Designing a nanobody against a Thiotrichales glyoxalase

The site on this glyoxalase from Thiotrichales poses a problem of mixed chemistry. Its strands carry valines, methionines, an isoleucine and a phenylalanine, but charged and polar side chains lie among them and in the neighboring loops. A binder has to cover the oily surface without stranding polar groups away from water. The structures and binding effects described here all come from computer prediction, and none has been measured at the bench.

The target sequence is: MLETLKKPGRFCWNGLVTHDVDGAKQFYSELFGWQMEDTVCGEMSLTILSVDGDEIGDIMKMPEDVGETPSMWGGYVTVEDVDLSAARAVKMGGAICVPAQDIPDCGRFCVIKDPQGAMLSLFSHSK

The starting binder, a nanobody (VHH), is: EVQLVESGGGLVQAGGSLRLSCVASGITLSGISIAWYRQPPGNERDWVATIYLGMRLYADSVKGRFTVSRDNAKNTLYLQMNSLEPEDTATYYCWDALRDIWGQGTLVTVSS

Folding the sequences together gives this model.
């Protein structure tokens, strides 16, 4: 990840969760010319997306057990302290959809909802 | 009418087990984020477990003892609670985070 993407307040990653990974890969590869690299992390398959050698996000399969949930993009914003930012979001009229969780060797994330109902992921890098 | 209804609470001895159910009516059980919270007597509501886009996430205090699951055919969220402790005594609620809908709660009392 580029050092500029680790600075607080910036989007650091974009994730697509989709019911049709192969269809999405064809669509975005043709539309934007993104490079696609399939990989496996443990038992989880994902496709890394890049532009001119810069990784910009991933595509993951929507789990079967979530029903007819629409395929969707989600953004990740880098913050210095996920726990403090989540607490502040609540004071400002937002809500915590997913409480802060450690991602081993990577950092910490949560999912907030703004007062208008939009969900956003927050991420803090390991120091 | 749109609602979440919890059931399965009751009195159980420490070390025992219970399974809670949360049935969604008037809506499909959320596939984005659906959670269990609990409110111990005289205390604030605490997070217990969430299914977020298929990921099962747990509070540290319940890891290894509680299991969250869902059955889409029955439009139901479950919480399997094993090795119950008196500290697990609370009213348990389910929450649809995107729609901001809470259930009415089901009381679990764990006696020593």
């Amino acid at each position: 990840m580029l050092e500029t993407l680790k600075k607080p307040g910036r989007f650091c990653w974009n994730g697509l969760v989709t019911h049709d990974v192969d269809g999405a890969k064809q669509f975005y590869s043709e539309l934007f010319g993104w490079q696609m690299e399939d990989t496996v992390c443990g038992e989880m398959s994902l496709t890394i997306l890049s532009v001119d050698g810069d990784e910009i996000g991933d595509i993951m399969k929507m789990p079967e057990d979530v029903g007819e949930t629409p395929s969707m993009w989600g953004g990740y914003v880098t913050v210095e302290d996920v726990d403090l930012s989540a607490a502040r979001a609540v004071k400002m009229g937002g809500a915590i959809c997913v409480p802060a969780q450690d991602i081993p060797d990577c950092g910490r994330f949560c999912v907030i909802k703004d007062p208008q109902g939009a969900m956003l992921s927050l991420f803090s890098h390991s120091k | 009418e749109v609602q979440l209804v919890e059931s399965g609470g009751g009195l159980v001895q420490a070390g025992g087990s219970l399974r809670l159910s949360c049935v969604a009516s008037g809506i499909t059980l959320s596939g984005i984020s659906i959670a269990w919270y609990r409110q111990p007597p005289g205390n604030e509501r605490d997070w217990v477990a969430t299914i977020y886009l298929g990921m099962r996430l747990y509070a540290d205090s319940v890891k290894g003892r509680f299991t969250v699951s869902r059955d889409n055919a029955k439009n139901t969220l479950y919480l399997q609670m094993n090795s119950l402790e008196p500290e697990d005594t609370a009213t348990y609620y389910c929450w649809d985070a995107l729609r901001d809908i809470w259930g009415q709660g089901t009381l679990v009392t764990v006696s020593s």

Residues are numbered sequentially along each chain, without an antibody numbering scheme. In the starting model, the binder's Ile32 in CDR1 rests against target Thr69, Met72 and Met119, and Tyr52 in CDR2 lies on target Val98 and Val111. From CDR3, Trp95 covers target Ile96 and Cys97, Leu98 meets target Met119, and Ala97 touches target Cys97 while its backbone hydrogen-bonds to target Lys113. The framework also takes part: Trp47 contacts target Pro99 and Gln101, and Arg70 and Asn72 hydrogen-bond to the backbone of target Asp65. Each step edits one binder residue and is compared with the working design, the best found so far, which at first is this starting binder.

The first step, Gly31Lys in CDR1, is predicted to bind much more weakly. The glycine only grazes target Val66 and Thr69, and with lysine the model finds no convincing placement for the binder. A long, charged side chain may be hard to accommodate beside this loop, but there are no reliable contacts to confirm that. Gly31 stays.

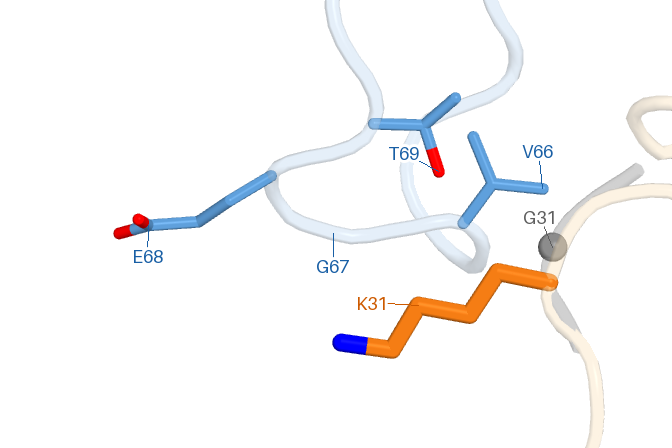
Gly31Lys near target Val66 and Thr69, with the old side chain in gray, the new one in orange and the target's residues in blue. Here and below, any dashes link polar atoms that lie close in one sampled model; the discussion ignores those that don't recur across predictions.

Trp95Leu in CDR3 leaves predicted binding essentially unchanged. The tryptophan lies against target Ile96 and Cys97, whereas the smaller leucine keeps no consistent contact. Elsewhere, binder Ser33 gains a hydrogen bond to the backbone of target Cys97, and the backbone of binder Leu98 gains one to target Lys113, which may offset the loss. With no net benefit, the working design keeps Trp95.

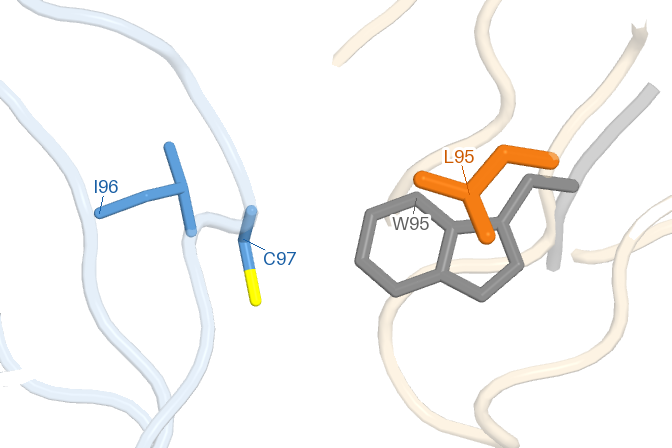
Trp95Leu beside target Ile96 and Cys97.

With Leu53Phe in CDR2, the binder is predicted to bind about as tightly as before. The leucine brushes target Val17, Met62, Pro63 and Val66, and the phenylalanine settles more fully onto target Val17, Met62 and Met72. An aromatic ring suits such nonpolar neighbors, yet the closer contact brings no computed gain, and the edit is not adopted.

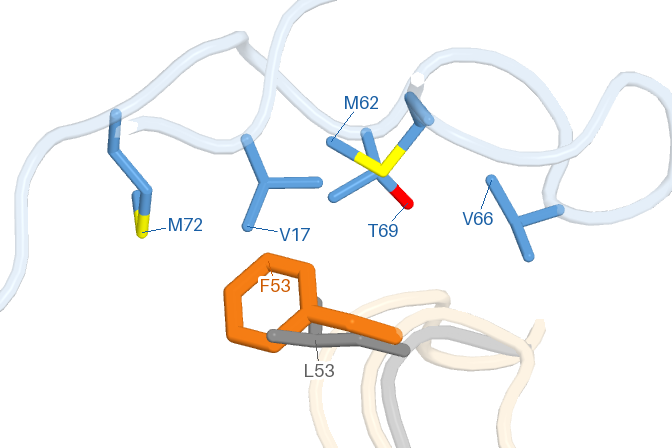
Leu53Phe with target Val17, Met62 and Met72.

Gly54Thr, also in CDR2, is predicted to bind more weakly. The glycine skims target Pro63 and Val66, and the threonine presses on Pro63. Binder Ser33 gains a hydrogen bond to the backbone of target Cys97, binder Met55 reaches target Phe109, and binder Leu57 replaces Trp47 against target Gln101. These gains do not explain the decline. Glycine allows backbone angles that a branched residue resists, so the cost may lie in the loop's shape. The glycine is retained.

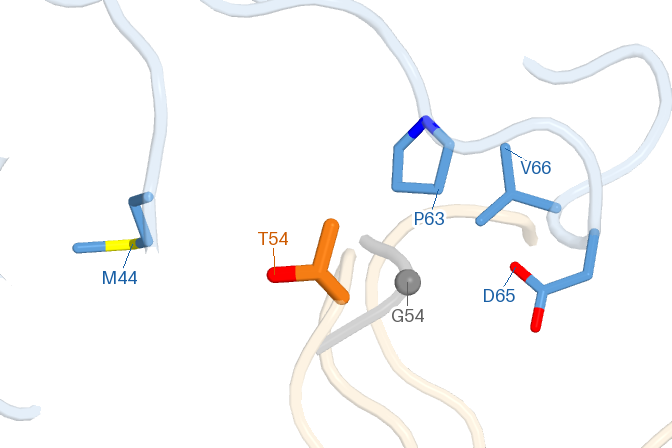
Gly54Thr next to target Pro63 and Val66.

The next step, Asp100Phe in CDR3, is predicted to bind more weakly. The aspartate sits just within reach of target Lys113, and the phenylalanine variant has no trustworthy bound structure. Even a loose pairing of opposite charges could help, and an uncharged ring cannot supply it, though this remains an inference. Asp100 is kept.

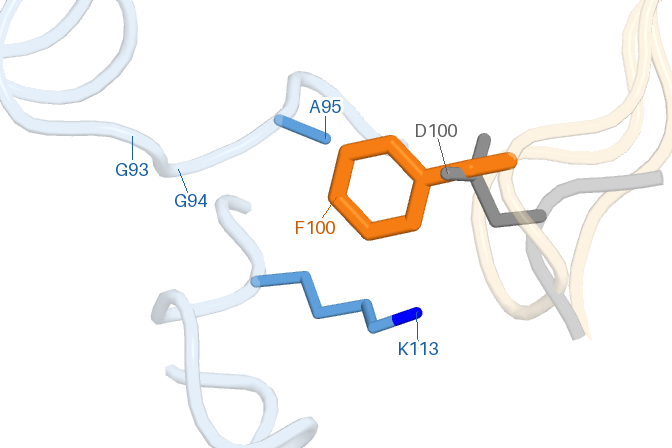
Asp100Phe in the vicinity of target Lys113.

For Tyr52Val in CDR2, the prediction is much weaker binding. Tyrosine spreads its ring over target Val98 and Val111, and once valine replaces it the model cannot dock the binder with confidence. Valine is hydrophobic but short, which suggests that this position needs the reach and flat face of the larger residue. The working design keeps its tyrosine.

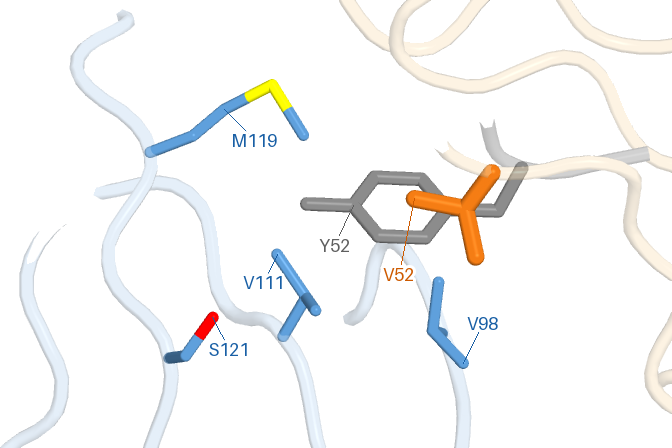
Tyr52Val with target Val98 and Val111.

Leu98Phe in CDR3 makes little difference to predicted binding. Both side chains lean on target Met119, and the only new contact is elsewhere, between binder Leu57 and target Val98. Methionine is flexible and nonpolar, so it can plausibly adapt to either an aliphatic or an aromatic partner. The leucine remains.

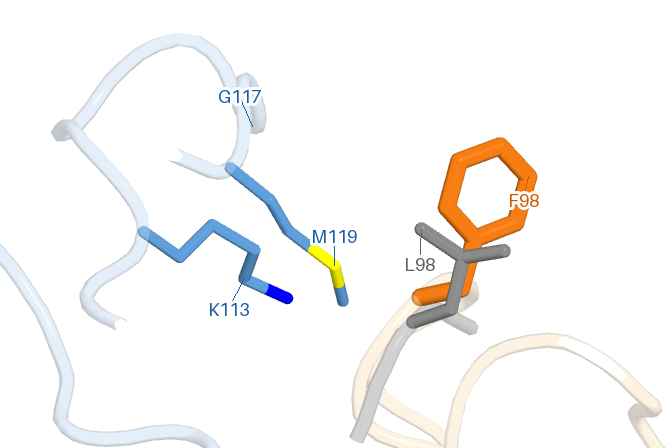
Leu98Phe beside target Met119.

Gly31Ile returns to CDR1, and the variant is predicted to bind more weakly. Isoleucine turns the glycine's light touch into firm contact with target Thr69 and Pro70, and its backbone hydrogen-bonds to Thr69. Binder Leu57 also reaches target Val98 and Gln101, while Trp47 leaves Gln101. However, binder Arg70 and Asn72 both lose their hydrogen bonds to the backbone of target Asp65, with Asn72 moving to that of Val66. Since a charged and a nonpolar replacement both fare worse than glycine, bulk here probably disturbs the fit against the target loop. The edit is dropped.

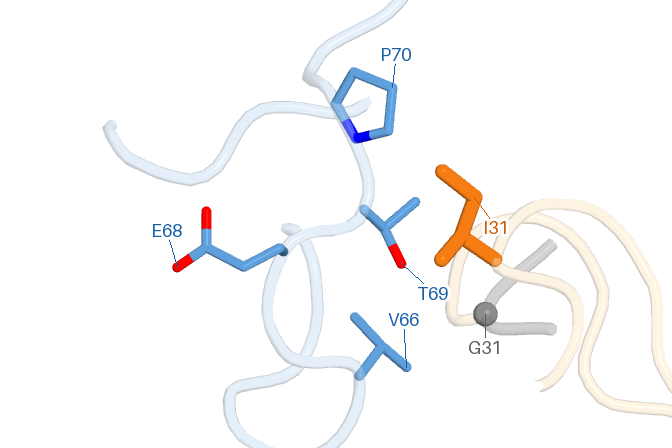
Gly31Ile with target Val66, Thr69 and Pro70.

Met55Phe in CDR2 is predicted to bind more tightly. The methionine has no lasting contact with the target, but the phenylalanine nestles against target Val17, Met60 and Pro63. A rigid ring can likely shield this nonpolar patch at less cost in lost motion than a flexible methionine. Nearby, binder Leu53 now meets target Met72 and binder Leu57 meets target Val98, although binder Trp95 loses touch with target Cys97. The Phe55 variant becomes the working design.

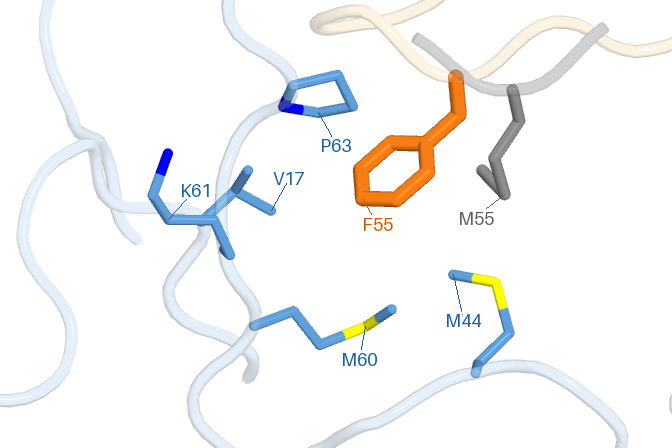
Met55Phe with target Val17, Met60 and Pro63.

Against this new baseline, Ser33Arg in CDR1 is predicted to bind far more weakly. The serine lies at the fringe of target Cys97 and Met119, and the arginine variant yields no dependable complex. A large cation probably finds neither room nor a compensating charge on this mostly nonpolar surface. Ser33 is left in place.

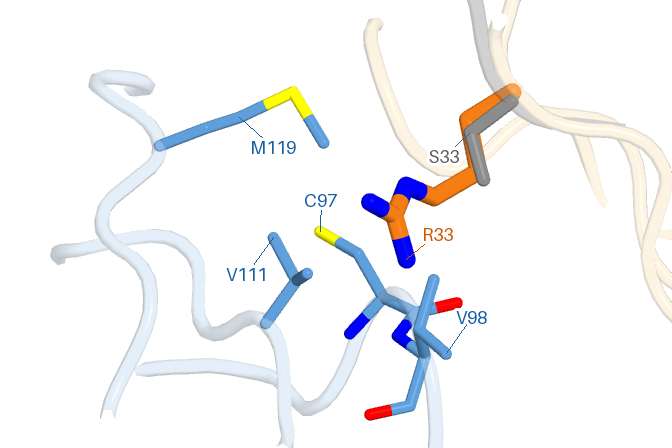
Ser33Arg near target Cys97 and Met119, with the variant laid onto the earlier design's pose.

Ile32Phe, its neighbor in CDR1, is predicted to bind more weakly. In the working design the isoleucine contacts target Met72 and Met119. Phenylalanine keeps these and extends to target Thr69 and Pro70, so the contacts alone do not account for the result. Touching more of the target need not mean fitting it better, and the isoleucine is retained.

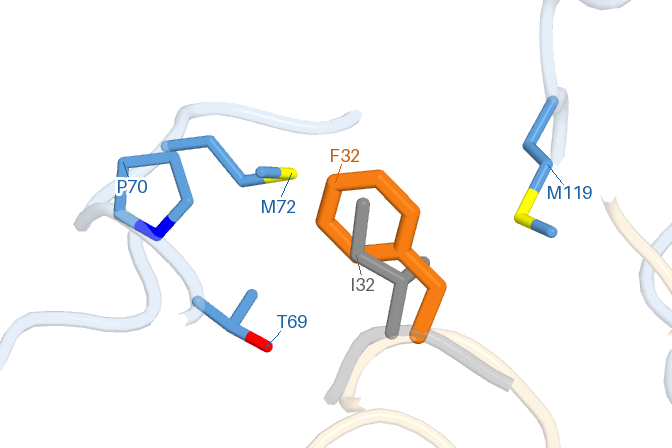
Ile32Phe among target Thr69, Pro70, Met72 and Met119.

Weaker binding is predicted for Phe55Leu in CDR2. The ring's contacts with target Val17, Met60 and Pro63 disappear, and the leucine merely brushes target Phe109. Methionine and leucine are both hydrophobic, yet neither holds this patch, so the advantage of phenylalanine seems to come from its size and shape. Phe55 stays in the working design.

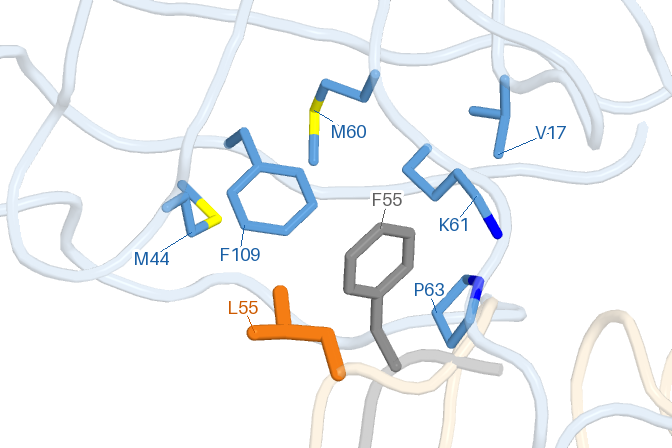
Phe55Leu with target Val17, Met60, Pro63 and Phe109.

Arg56Lys in CDR2 is predicted to bind about as well as the working design. Neither side chain makes a persistent contact with the target in these models. The exchange also preserves the positive charge, so it says little about whether that charge matters. Arginine is kept.

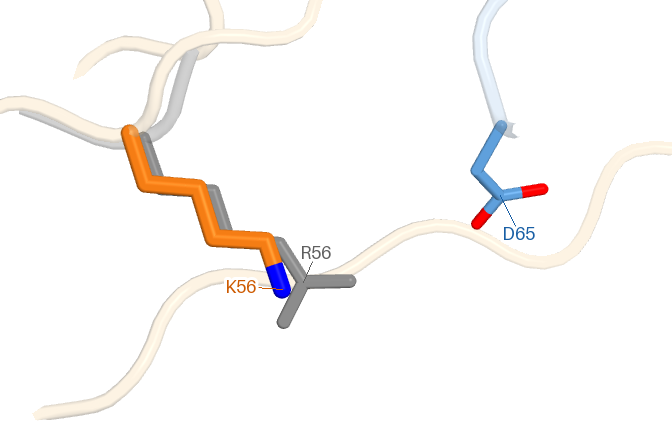
Arg56Lys near target Asp65.

Leu53Gly in CDR2 is predicted to bind much more weakly. In the working design the leucine sits on target Val17 and Met72, and without its side chain no credible binding arrangement emerges. Glycine would leave those nonpolar residues uncovered and could also loosen the loop. The edit is discarded.

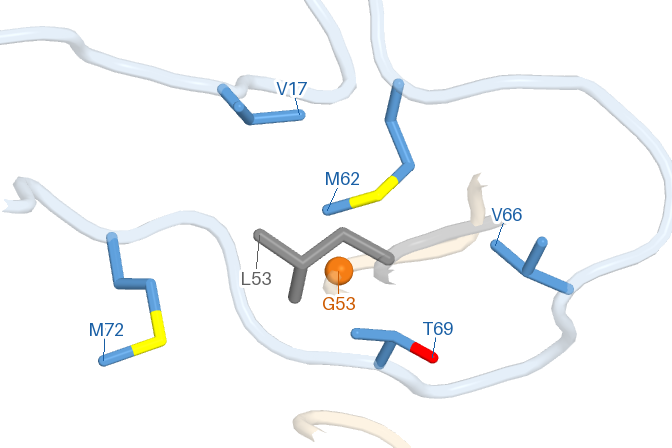
Leu53Gly beside target Val17 and Met72.

At the same position, Leu53Ser is predicted to bind more weakly. Serine gives up the leucine's hold on target Val17 and Met72 and only skims Val17, Met62 and Pro63, while binder Asn72 loses its hydrogen bond to the backbone of target Asp65. Taken with the glycine variant and the earlier, neutral phenylalanine, this suggests that position 53 needs a sizeable nonpolar side chain but tolerates more than one shape. Leu53 remains.

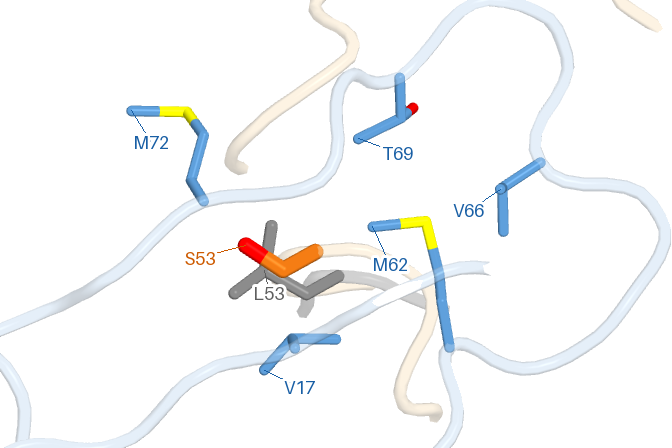
Leu53Ser with target Val17, Met62 and Met72.

Leu57Phe in CDR2 is predicted to bind much more tightly. The leucine reaches only target Val98, whereas the phenylalanine spans target Val98, Gln101 and Phe109. Its ring can lie against an aliphatic side chain, an amide and another aromatic ring, and this broader fit is the likely source of the gain. Some contacts are lost: binder Trp47 leaves target Gln101, binder Ala97 leaves target Cys97, and the backbone of binder Gly31 no longer hydrogen-bonds to target Thr69. Phe57 joins Phe55 in the working design.

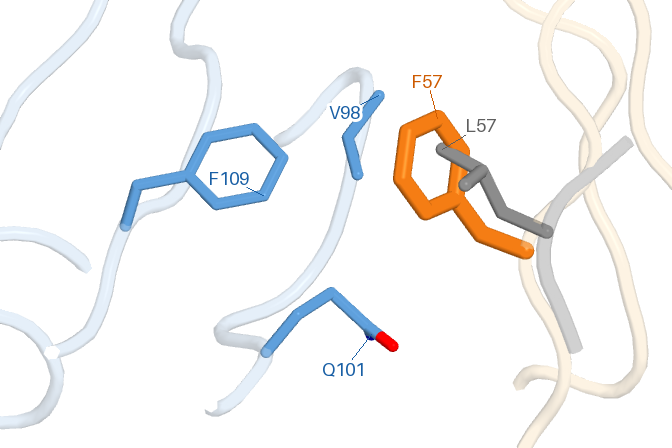
Leu57Phe with target Val98, Gln101 and Phe109.

Gly54Leu in CDR2 is predicted to bind far more weakly. The glycine lies lightly against target Pro63, Asp65 and Val66, while the leucine pushes onto target Met44 and Pro63. Binder Ala97 regains target Cys97, but binder Phe55 comes away from target Val17 and Pro63, and binder Arg70 loses its hydrogen bond to the backbone of target Asp65. The new contact appears to come at the expense of established ones. As with threonine, the loop seems to fit best with no side chain here, and Gly54 is kept.

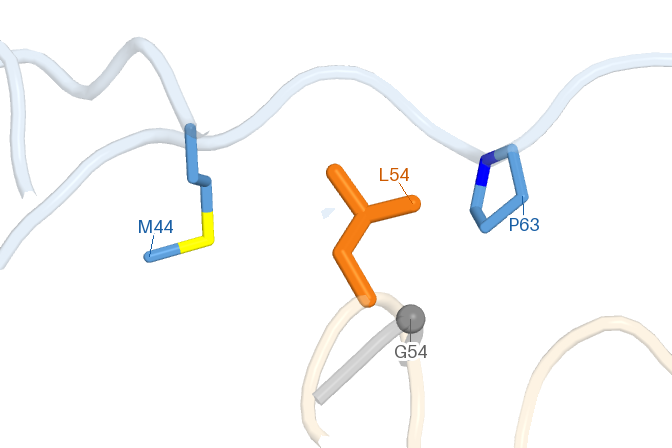
Gly54Leu beside target Met44 and Pro63, with the old binder laid onto the new pose.

The best design overall is therefore Met55Phe+Leu57Phe, which is predicted to bind much more tightly than the starting nanobody and has a confidently modelled interface. In this model binder Arg56 also forms a salt bridge with target Asp65, a contact absent when that position was edited, so its value is untested.

The final sequence is: EVQLVESGGGLVQAGGSLRLSCVASGITLSGISIAWYRQPPGNERDWVATIYLGFRFYADSVKGRFTVSRDNAKNTLYLQMNSLEPEDTATYYCWDALRDIWGQGTLVTVSS

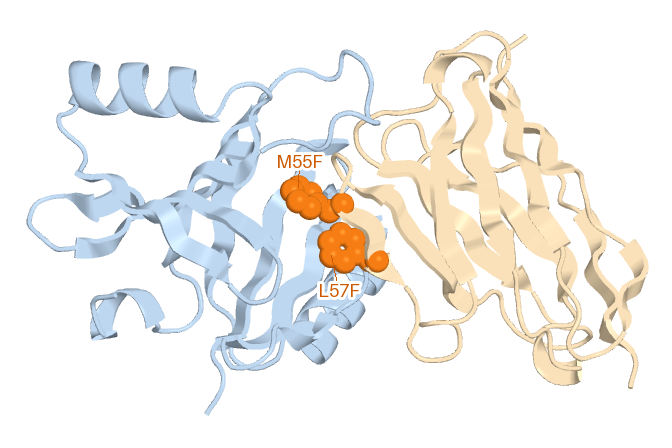
The whole final complex, with the target in pale blue, the binder in pale orange and the side chains that differ from the start as orange spheres.

For this target, the predictions favor an interface carried by large nonpolar side chains in the binder's CDR2. These are tyrosine at position 52 over target Val98 and Val111, leucine or possibly phenylalanine at 53 against target Val17 and Met72, phenylalanine at 55 on target Val17, Met60 and Pro63, and phenylalanine at 57 across target Val98, Gln101 and Phe109. Around this core they favor isoleucine at binder position 32, aspartate at 100, and intact hydrogen bonds from binder Arg70 and Asn72 to the backbone of target Asp65. Positions 95 and 98 each accept the other hydrophobic residue tried. The predictions argue against shrinking binder residues 52, 53 or 55, placing a large charged side chain at 31 or 33, and filling the space left by the glycines at 31 and 54, where added contact comes with weaker computed binding.